# Mutating a minibinder against an olive cadherin domain-containing protein

The target is a cadherin domain-containing protein from Olea europaea subsp. europaea.

Target sequence: MGLIHVCLLNGSQVSLVLIDRSCGYLRFVDTVMKEFSFDPAKVAVTMKYVLNSDLPPITIKSDENVLSYMVLKDMSHDPAKYPIRIEVTTADIEKQPIALSIDVQSNEHGFH

Starting binder: SEKEVIKLIKKFKKELKKRFKEIGLKVYMKAVQDESGKILIFVNFFVDLDDKELIRKAFKIVEELYEKYFGENEELFEVNRQQISN

Modelled complex:
């Protein structure tokens, strides 16, 4: 059995949760969605953390990424180290908002 | 072009919903373009997290459709699978 402290950042919200070190990606996402009461029918999330300031953020998007993160956390003595920044996506380029009186020439498809 | 990309995404979504219905799962999709121009496609579905076989089937559907519609342009697209338990 092995629980790992994971610090989650959602804007200004900070949450410290316990997650099983053998957790897969889908259960990890489920935990995040429930912690912040996100509706998976309406939003999607991107999870990123910074290994060090010289590297771009690392995205968690697979079981392998979660495993790598958990191994990294096991090597740490600070439960708040490597916080995961949660980015919430509600926009959808397929369903672009269309103002009913928009100018046709300003959009390739005449968004009305 | 942007119009062609949106058309591909709509075809992907339509077939995704059909294939997920065939295995009894609700599925939702969102697509966004990031700052670099890469298209991020999120596939969210509701499944029992302990049903590993059904999850494997769901992942296989997403993988097959991703390759079919976006395999020629892998550097331009990224698909993330997300779910929540029933």
């Amino acid at each position: 059995m092995g629980l790992i402290h994971v610090c989650l950042l959602n804007g200004s919200q900070v949450s410290l949760v316990l997650i099983d070190r053998s957790c897969g990606y889908l259960r990890f996402v489920d935990t995040v969605m429930k912690e912040f009461s996100f509706d998976p029918a309406k939003v999607a999330v991107t999870m990123k953390y910074v290994l060090n300031s010289d590297l771009p953020p690392i995205t968690i998007k697979s079981d392998e990424n979660v495993l790598s993160y958990m191994v990294l956390k096991d090597m740490s003595h600070d439960p708040a180290k490597y916080p995961i920044r949660i980015e919430v996506t509600t926009a959808d380029i397929e369903k672009q908002p269309i103002a009913l009186s928009i100018d046709v020439q300003s959009n390739e498809h005449g968004f009305h | 072009s942007e119009k062609e990309v949106i058309k591909l995404i709509k075809k992907f979504k339509k077939e995704l919903k059909k294939r997920f219905k065939e295995i009894g799962l609700k599925v939702y999709m969102k697509a966004v373009q990031d700052e670099s121009g890469k298209i991020l496609i999120f596939v969210n579905f509701f499944v029992d997290l302990d049903d590993k076989e059904l999850i494997r089937k769901a992942f296989k559907i997403v993988e097959e459709l991703y390759e079919k519609y976006f395999g020629e342009n892998e550097e331009l697209f990224e698909v993330n699978r997300q779910q929540i338990s029933n």

All structures and binding outcomes here are computed predictions, and none has been measured.

## The binder's sheet, second helix and nearby loop

Trial 1 puts valine in place of Phe42 and tyrosine in place of Phe46 on binder strand 2, and leucine in place of Phe59 on helix 2. These rings rest on target Ala44, Pro40 and Leu26, respectively. The complex is predicted to form less readily. No reliable pose emerges, so contacts cannot explain the loss, and the starting design remains the parent.

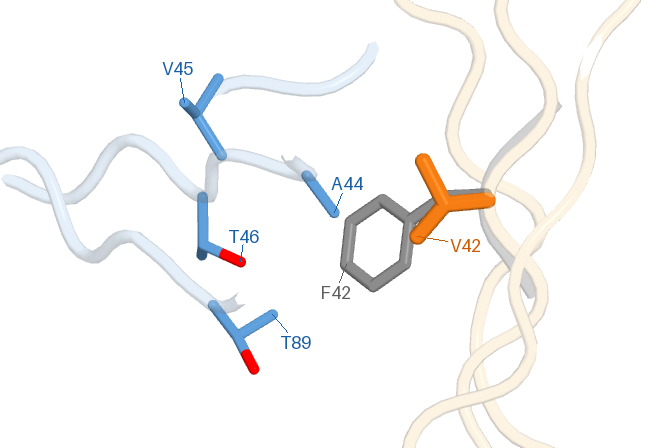
Valine in place of binder Phe42 near target Ala44 and Thr89, with the old side chain gray, the new one orange and target residues blue. These views use one predicted model apiece and draw its polar contacts as dashes; the text goes by what most predictions agree on, which may be fewer bonds.

Trial 2 puts lysine in place of binder Val32, which lies against target Thr89 and Ala91 from strand 1. Predicted affinity is maintained, and the parent stays. The lysine forms a salt bridge with target Glu87, but binder Lys30 and Ala31 lose hydrogen bonds to the target backbone, so gains and losses may cancel.

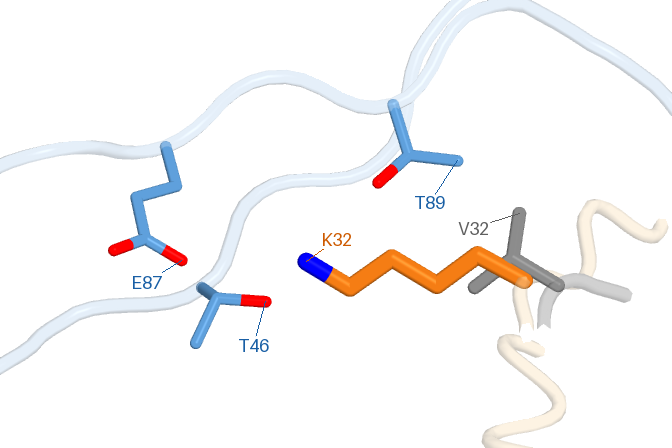
Lysine in place of binder Val32 near target Glu87 and Thr89, with the old binder overlaid on the new pose.

Trial 3 puts glutamine in place of binder Phe59, the helix 2 ring against target Leu26. The computed binding verdict is an improvement, and Gln59 joins the parent. Glutamine only grazes Leu26, while binder Lys13 gains packing against target Glu94. A polar residue may suit this spot, but hydrogen bonds are lost elsewhere and the contacts do not clearly explain the gain.

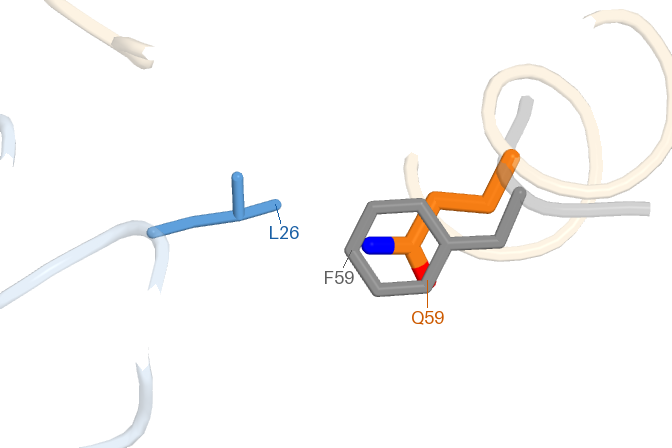
Glutamine in place of binder Phe59 near target Leu26.

Trial 4 puts valine in place of binder Leu49, a loop residue that touches target Arg27 and Asp30 and hydrogen-bonds to Arg27 through its backbone. The modelled variant seems a weaker binder and is dropped. Valine keeps only the packing against Arg27, probably because it is too short to span both residues.

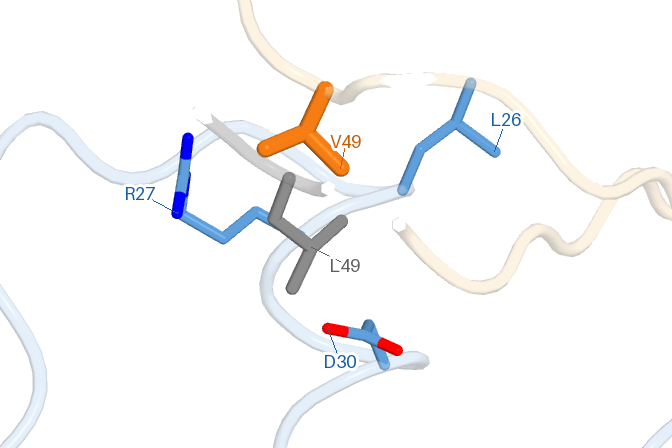
Valine in place of binder Leu49 near target Arg27 and Asp30.

Trial 5 puts glycine in place of binder Ala31 on strand 1, which touches target Ile93 and makes backbone hydrogen bonds to Asp92 and Ile93. Predicted binding comes out stronger than the parent's, and Gly31 is kept. Its backbone now pairs with target Ala91, while binder Glu2 and Ile9 reach target Ile98 and Glu94, respectively. Removing the methyl group may let this target loop settle against helix 1.

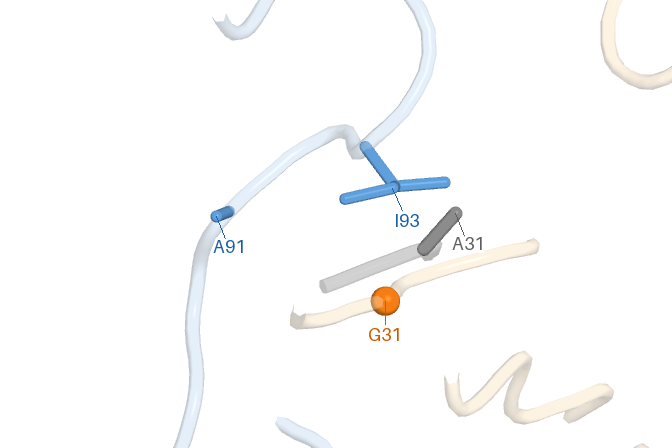
Glycine in place of binder Ala31 near target Ala91 and Ile93, with the old binder overlaid on the new pose.

## Strands 2 and 3 beside the target helix

Trial 6 puts phenylalanine in place of binder Gln83, which leans on target Leu26 from strand 3. The mutation likely loses to the parent on predicted binding. The ring meets the same leucine without finding another partner, and the contacts offer no clear cause for the decline.

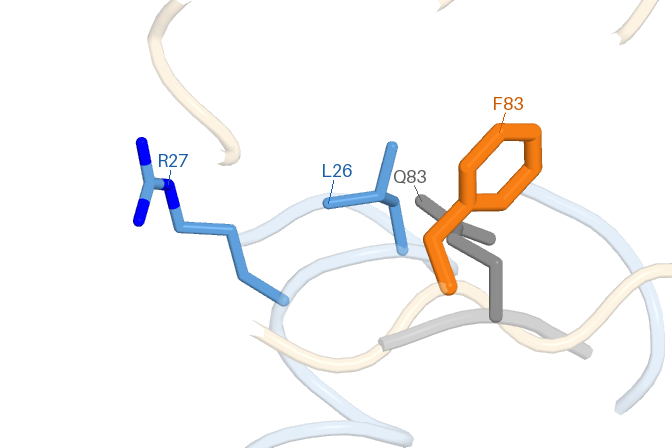
Phenylalanine in place of binder Gln83 near target Leu26 and Arg27.

Trial 7 puts valine in place of binder Asn44 on strand 2, which touches target Pro40 and hydrogen-bonds to the backbone of Pro40 and Val43. The complex is expected to form less readily. Valine still touches Pro40, but its side chain cannot hydrogen-bond, probably leaving those backbone groups without a partner.

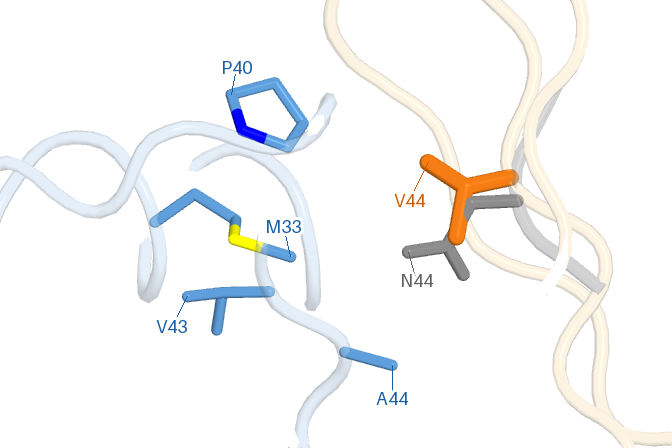
Valine in place of binder Asn44 near target Pro40 and Val43.

Trial 8 puts tyrosine in place of Phe46 on binder strand 2, with isoleucine in place of Arg81 and valine in place of Ile84 on strand 3. Phe46 touches target Pro40 and Ala41, Arg81 brushes target Tyr25 and Leu26, and Ile84 meets Pro40. Predicted affinity increases, and all three mutations carry forward. Tyr46 hydrogen-bonds to target Asp39, Val84 adds target Met33, and Ile81 stays marginal. The new hydroxyl or a closer fit around Met33 could help, but neither is isolated.

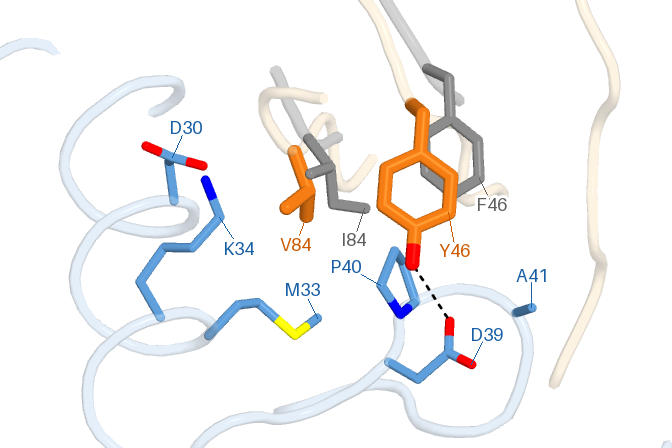
Valine in place of binder Ile84 and tyrosine in place of Phe46 near target Met33, Asp39 and Pro40.

## Across the sheet, from helix 1 to the tail

Trial 9 gives the binder glutamate in place of Lys13, glutamine in place of Val32 and alanine in place of Ser85. Lys13 on helix 1 forms a salt bridge with target Glu94, Val32 touches target Thr89, and Ser85 in the tail hydrogen-bonds to target Asp30 and Lys34 through both side chain and backbone. The computed binding verdict is worse. Gln32 still touches Thr89, but Glu13 faces a like charge and Ala85 keeps only the backbone bonds. Repulsion plausibly contributes, though it is not tested alone.

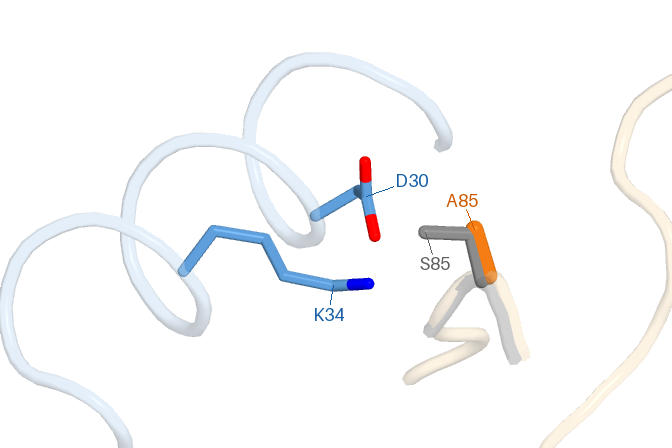
Alanine in place of binder Ser85 near target Asp30 and Lys34.

Trial 10 gives the binder methionine in place of Ile6, arginine in place of Lys30 and glutamate in place of Gln82. Ile6 on helix 1 touches target Glu94, and Lys30 on strand 1 touches target Lys42 and pairs with Asp92. Gln82 on strand 3 sits among target Val29, Met33 and Ala44, bonding to the backbone of Val45. The modelled variant appears to bind more weakly. Met6 adds target Ile98, Arg30 trades the salt bridge for bonds to the target backbone, and Glu82 keeps its site. The lost bridge or a charge in nonpolar surroundings could be responsible.

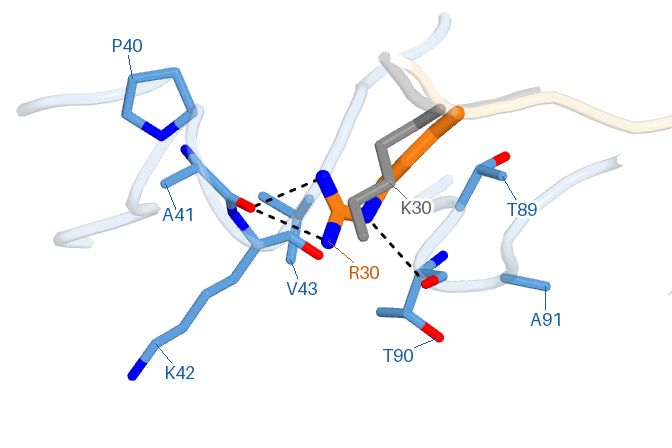
Arginine in place of binder Lys30 near target Ala41, Lys42 and Thr90.

Trial 11 gives the binder methionine in place of Tyr46, serine in place of Glu75 and asparagine in place of Ser85. Tyr46 contacts target Asp39 and Pro40, loop residue Glu75 has no steady partner, and Ser85 bonds to target Asp30 and Lys34. Predicted binding comes out about equal, and the parent stays. Met46 keeps Pro40, Ser75 remains free, and Asn85 keeps the backbone bonds. The lost side-chain hydrogen bonds may be dispensable, unless the mutations offset one another.

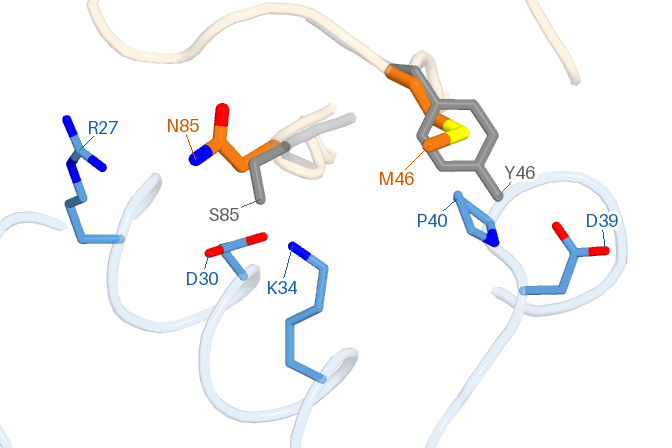
Asparagine in place of binder Ser85 and methionine in place of Tyr46 near target Asp30, Lys34, Asp39 and Pro40.

Trial 12 gives the binder valine in place of both Leu49 and Leu76, and methionine in place of Gln82. Leu49 touches target Arg27 and Asp30, loop residue Leu76 meets target Leu100, and Gln82 bonds to target Val45. The variant likely loses to the parent on predicted binding, by a wide margin. Val49 gives up Asp30, Val76 shifts to target Ile102 and Val104, and Met82 lacks the hydrogen bond. Binder Asp50 also loses its salt bridge to Arg27. Val49 is unfavorable alone, and the other mutations may compound it.

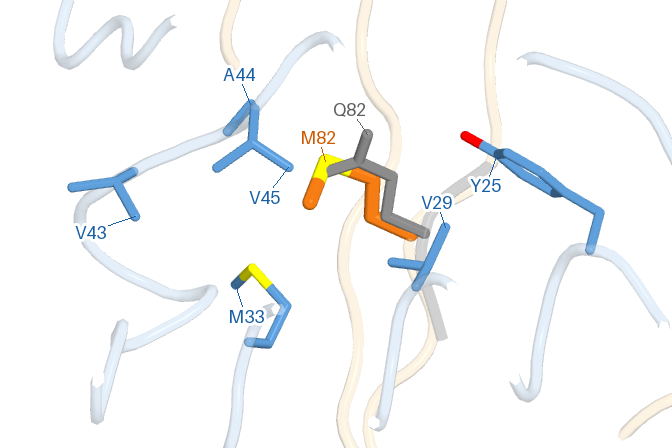
Methionine in place of binder Gln82 near target Val29, Ala44 and Val45.

## Strand 1 and the contacts along the target helix

Trial 13 again puts lysine in place of binder Val32, which now touches only target Thr89. The complex is predicted to form as readily as before, and Val32 stays. A salt bridge to target Glu87 replaces the packing, apparently an even exchange.

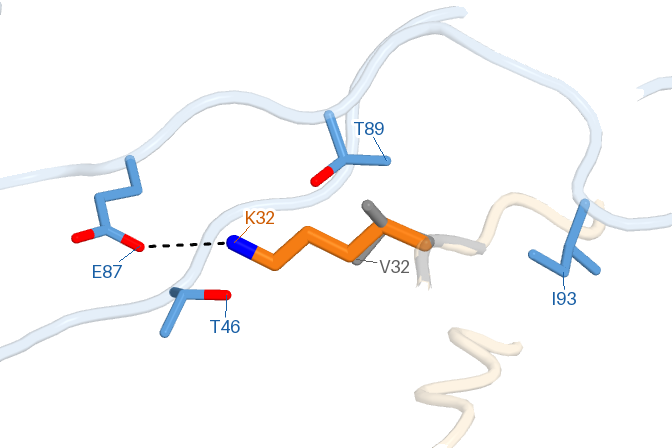
Lysine in place of binder Val32 near target Glu87 and Thr89.

Trial 14 gives the binder histidine in place of Met29, lysine in place of Ile55 and glutamine in place of Glu75. Met29 on strand 1 skims target Asp92, Ile93 and Glu94, Ile55 on helix 2 rests on target Leu26, and Glu75 has no lasting contact. Predicted affinity decreases. His29 skims only Asp92, Gln75 brushes target Ile102, and Lys55 lies close to target Arg27. Exchanging hydrophobic packing for repulsion probably hurts, though position 29 may share the blame.

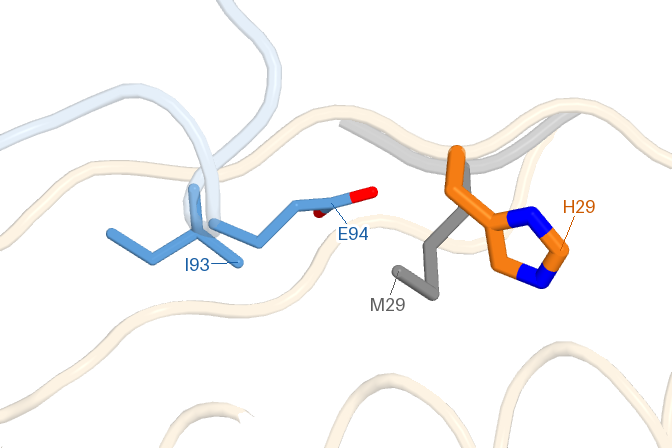
Histidine in place of binder Met29 near target Ile93 and Glu94.

Trial 15 puts threonine in place of binder Ser85, the hydrogen-bond partner of target Asp30 and Lys34. The computed verdict is poorer binding. Only the backbone bonds survive, but that also holds for asparagine in the tied variant of trial 11. Threonine's branch next to the backbone may fit badly, although the contacts do not settle this.

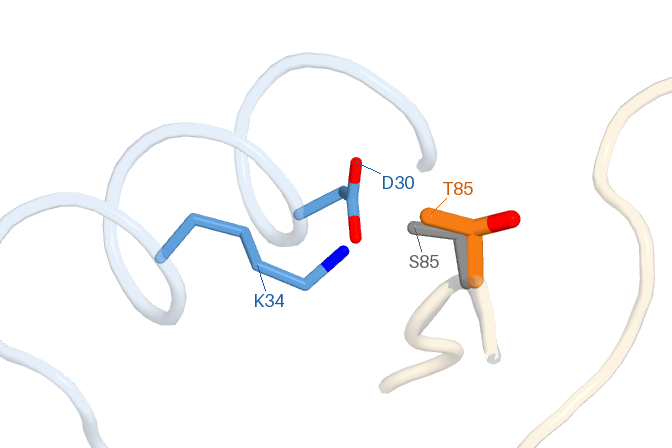
Threonine in place of binder Ser85 near target Asp30 and Lys34.

Trial 16 puts tyrosine in place of binder Met29, which lightly contacts target Asp92, Ile93 and Glu94. In the model, the variant seems a weaker binder. Tyr29 no longer reaches Glu94, and binder Ile9, Val32 and Ile39 lose packing against the target. Ile9 also loses Glu94 in the histidine variant, suggesting that a ring here disturbs the seating of the target loop.

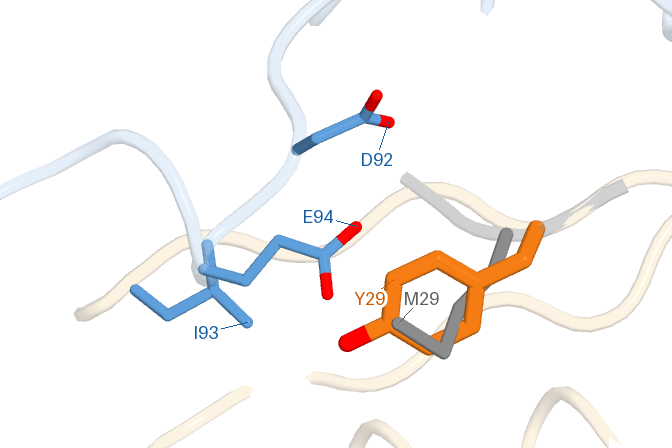
Tyrosine in place of binder Met29 near target Asp92, Ile93 and Glu94.

## The whole interface

The best design comes from trial 8 and carries Gly31, Tyr46, Gln59, Ile81 and Val84. Its interface is confidently modelled, and its predicted binding is far better than the starting binder's.

Final binder: SEKEVIKLIKKFKKELKKRFKEIGLKVYMKGVQDESGKILIFVNFYVDLDDKELIRKAQKIVEELYEKYFGENEELFEVNIQQVSN

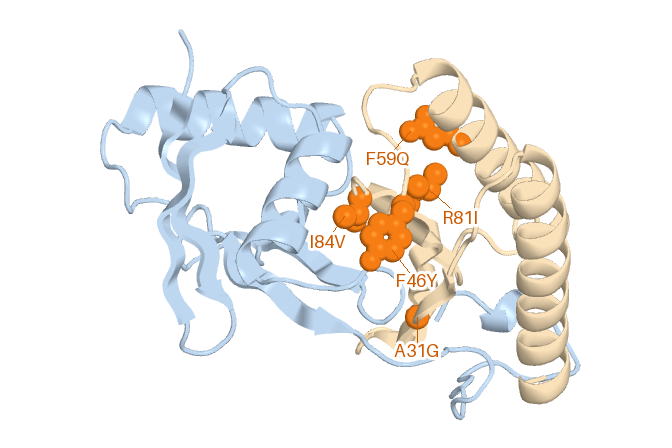
The final complex, with the target pale blue, the binder pale orange and side chains that differ from the start as orange spheres.

The predictions favor a binder whose sheet hydrogen-bonds to the target backbone through neutral amides, clearly at Asn44 and probably at Gln82. Binder Tyr46 and Val84 pack around target Pro40, though methionine at 46 appears tolerable in combination. Along the target helix, the favored binder offers the reach of Leu49, a hydrophobic Ile55, an acidic Asp50 opposite target Arg27 and a small Ser85, with glutamine preferred over phenylalanine at 59. The target loop from Ala91 to Leu100 is best accommodated by binder Gly31, nonpolar packing from helix 1 and Leu76, and lysines at 13 and 30 facing its acidic residues.

The predictions disfavor valine at binder positions 44 and 49, threonine at 85, and aromatic rings at 29 and 83. Combined mutations also argue, less directly, against like charges beside target Glu94 or Arg27. An added salt bridge from binder position 32 brings no predicted gain.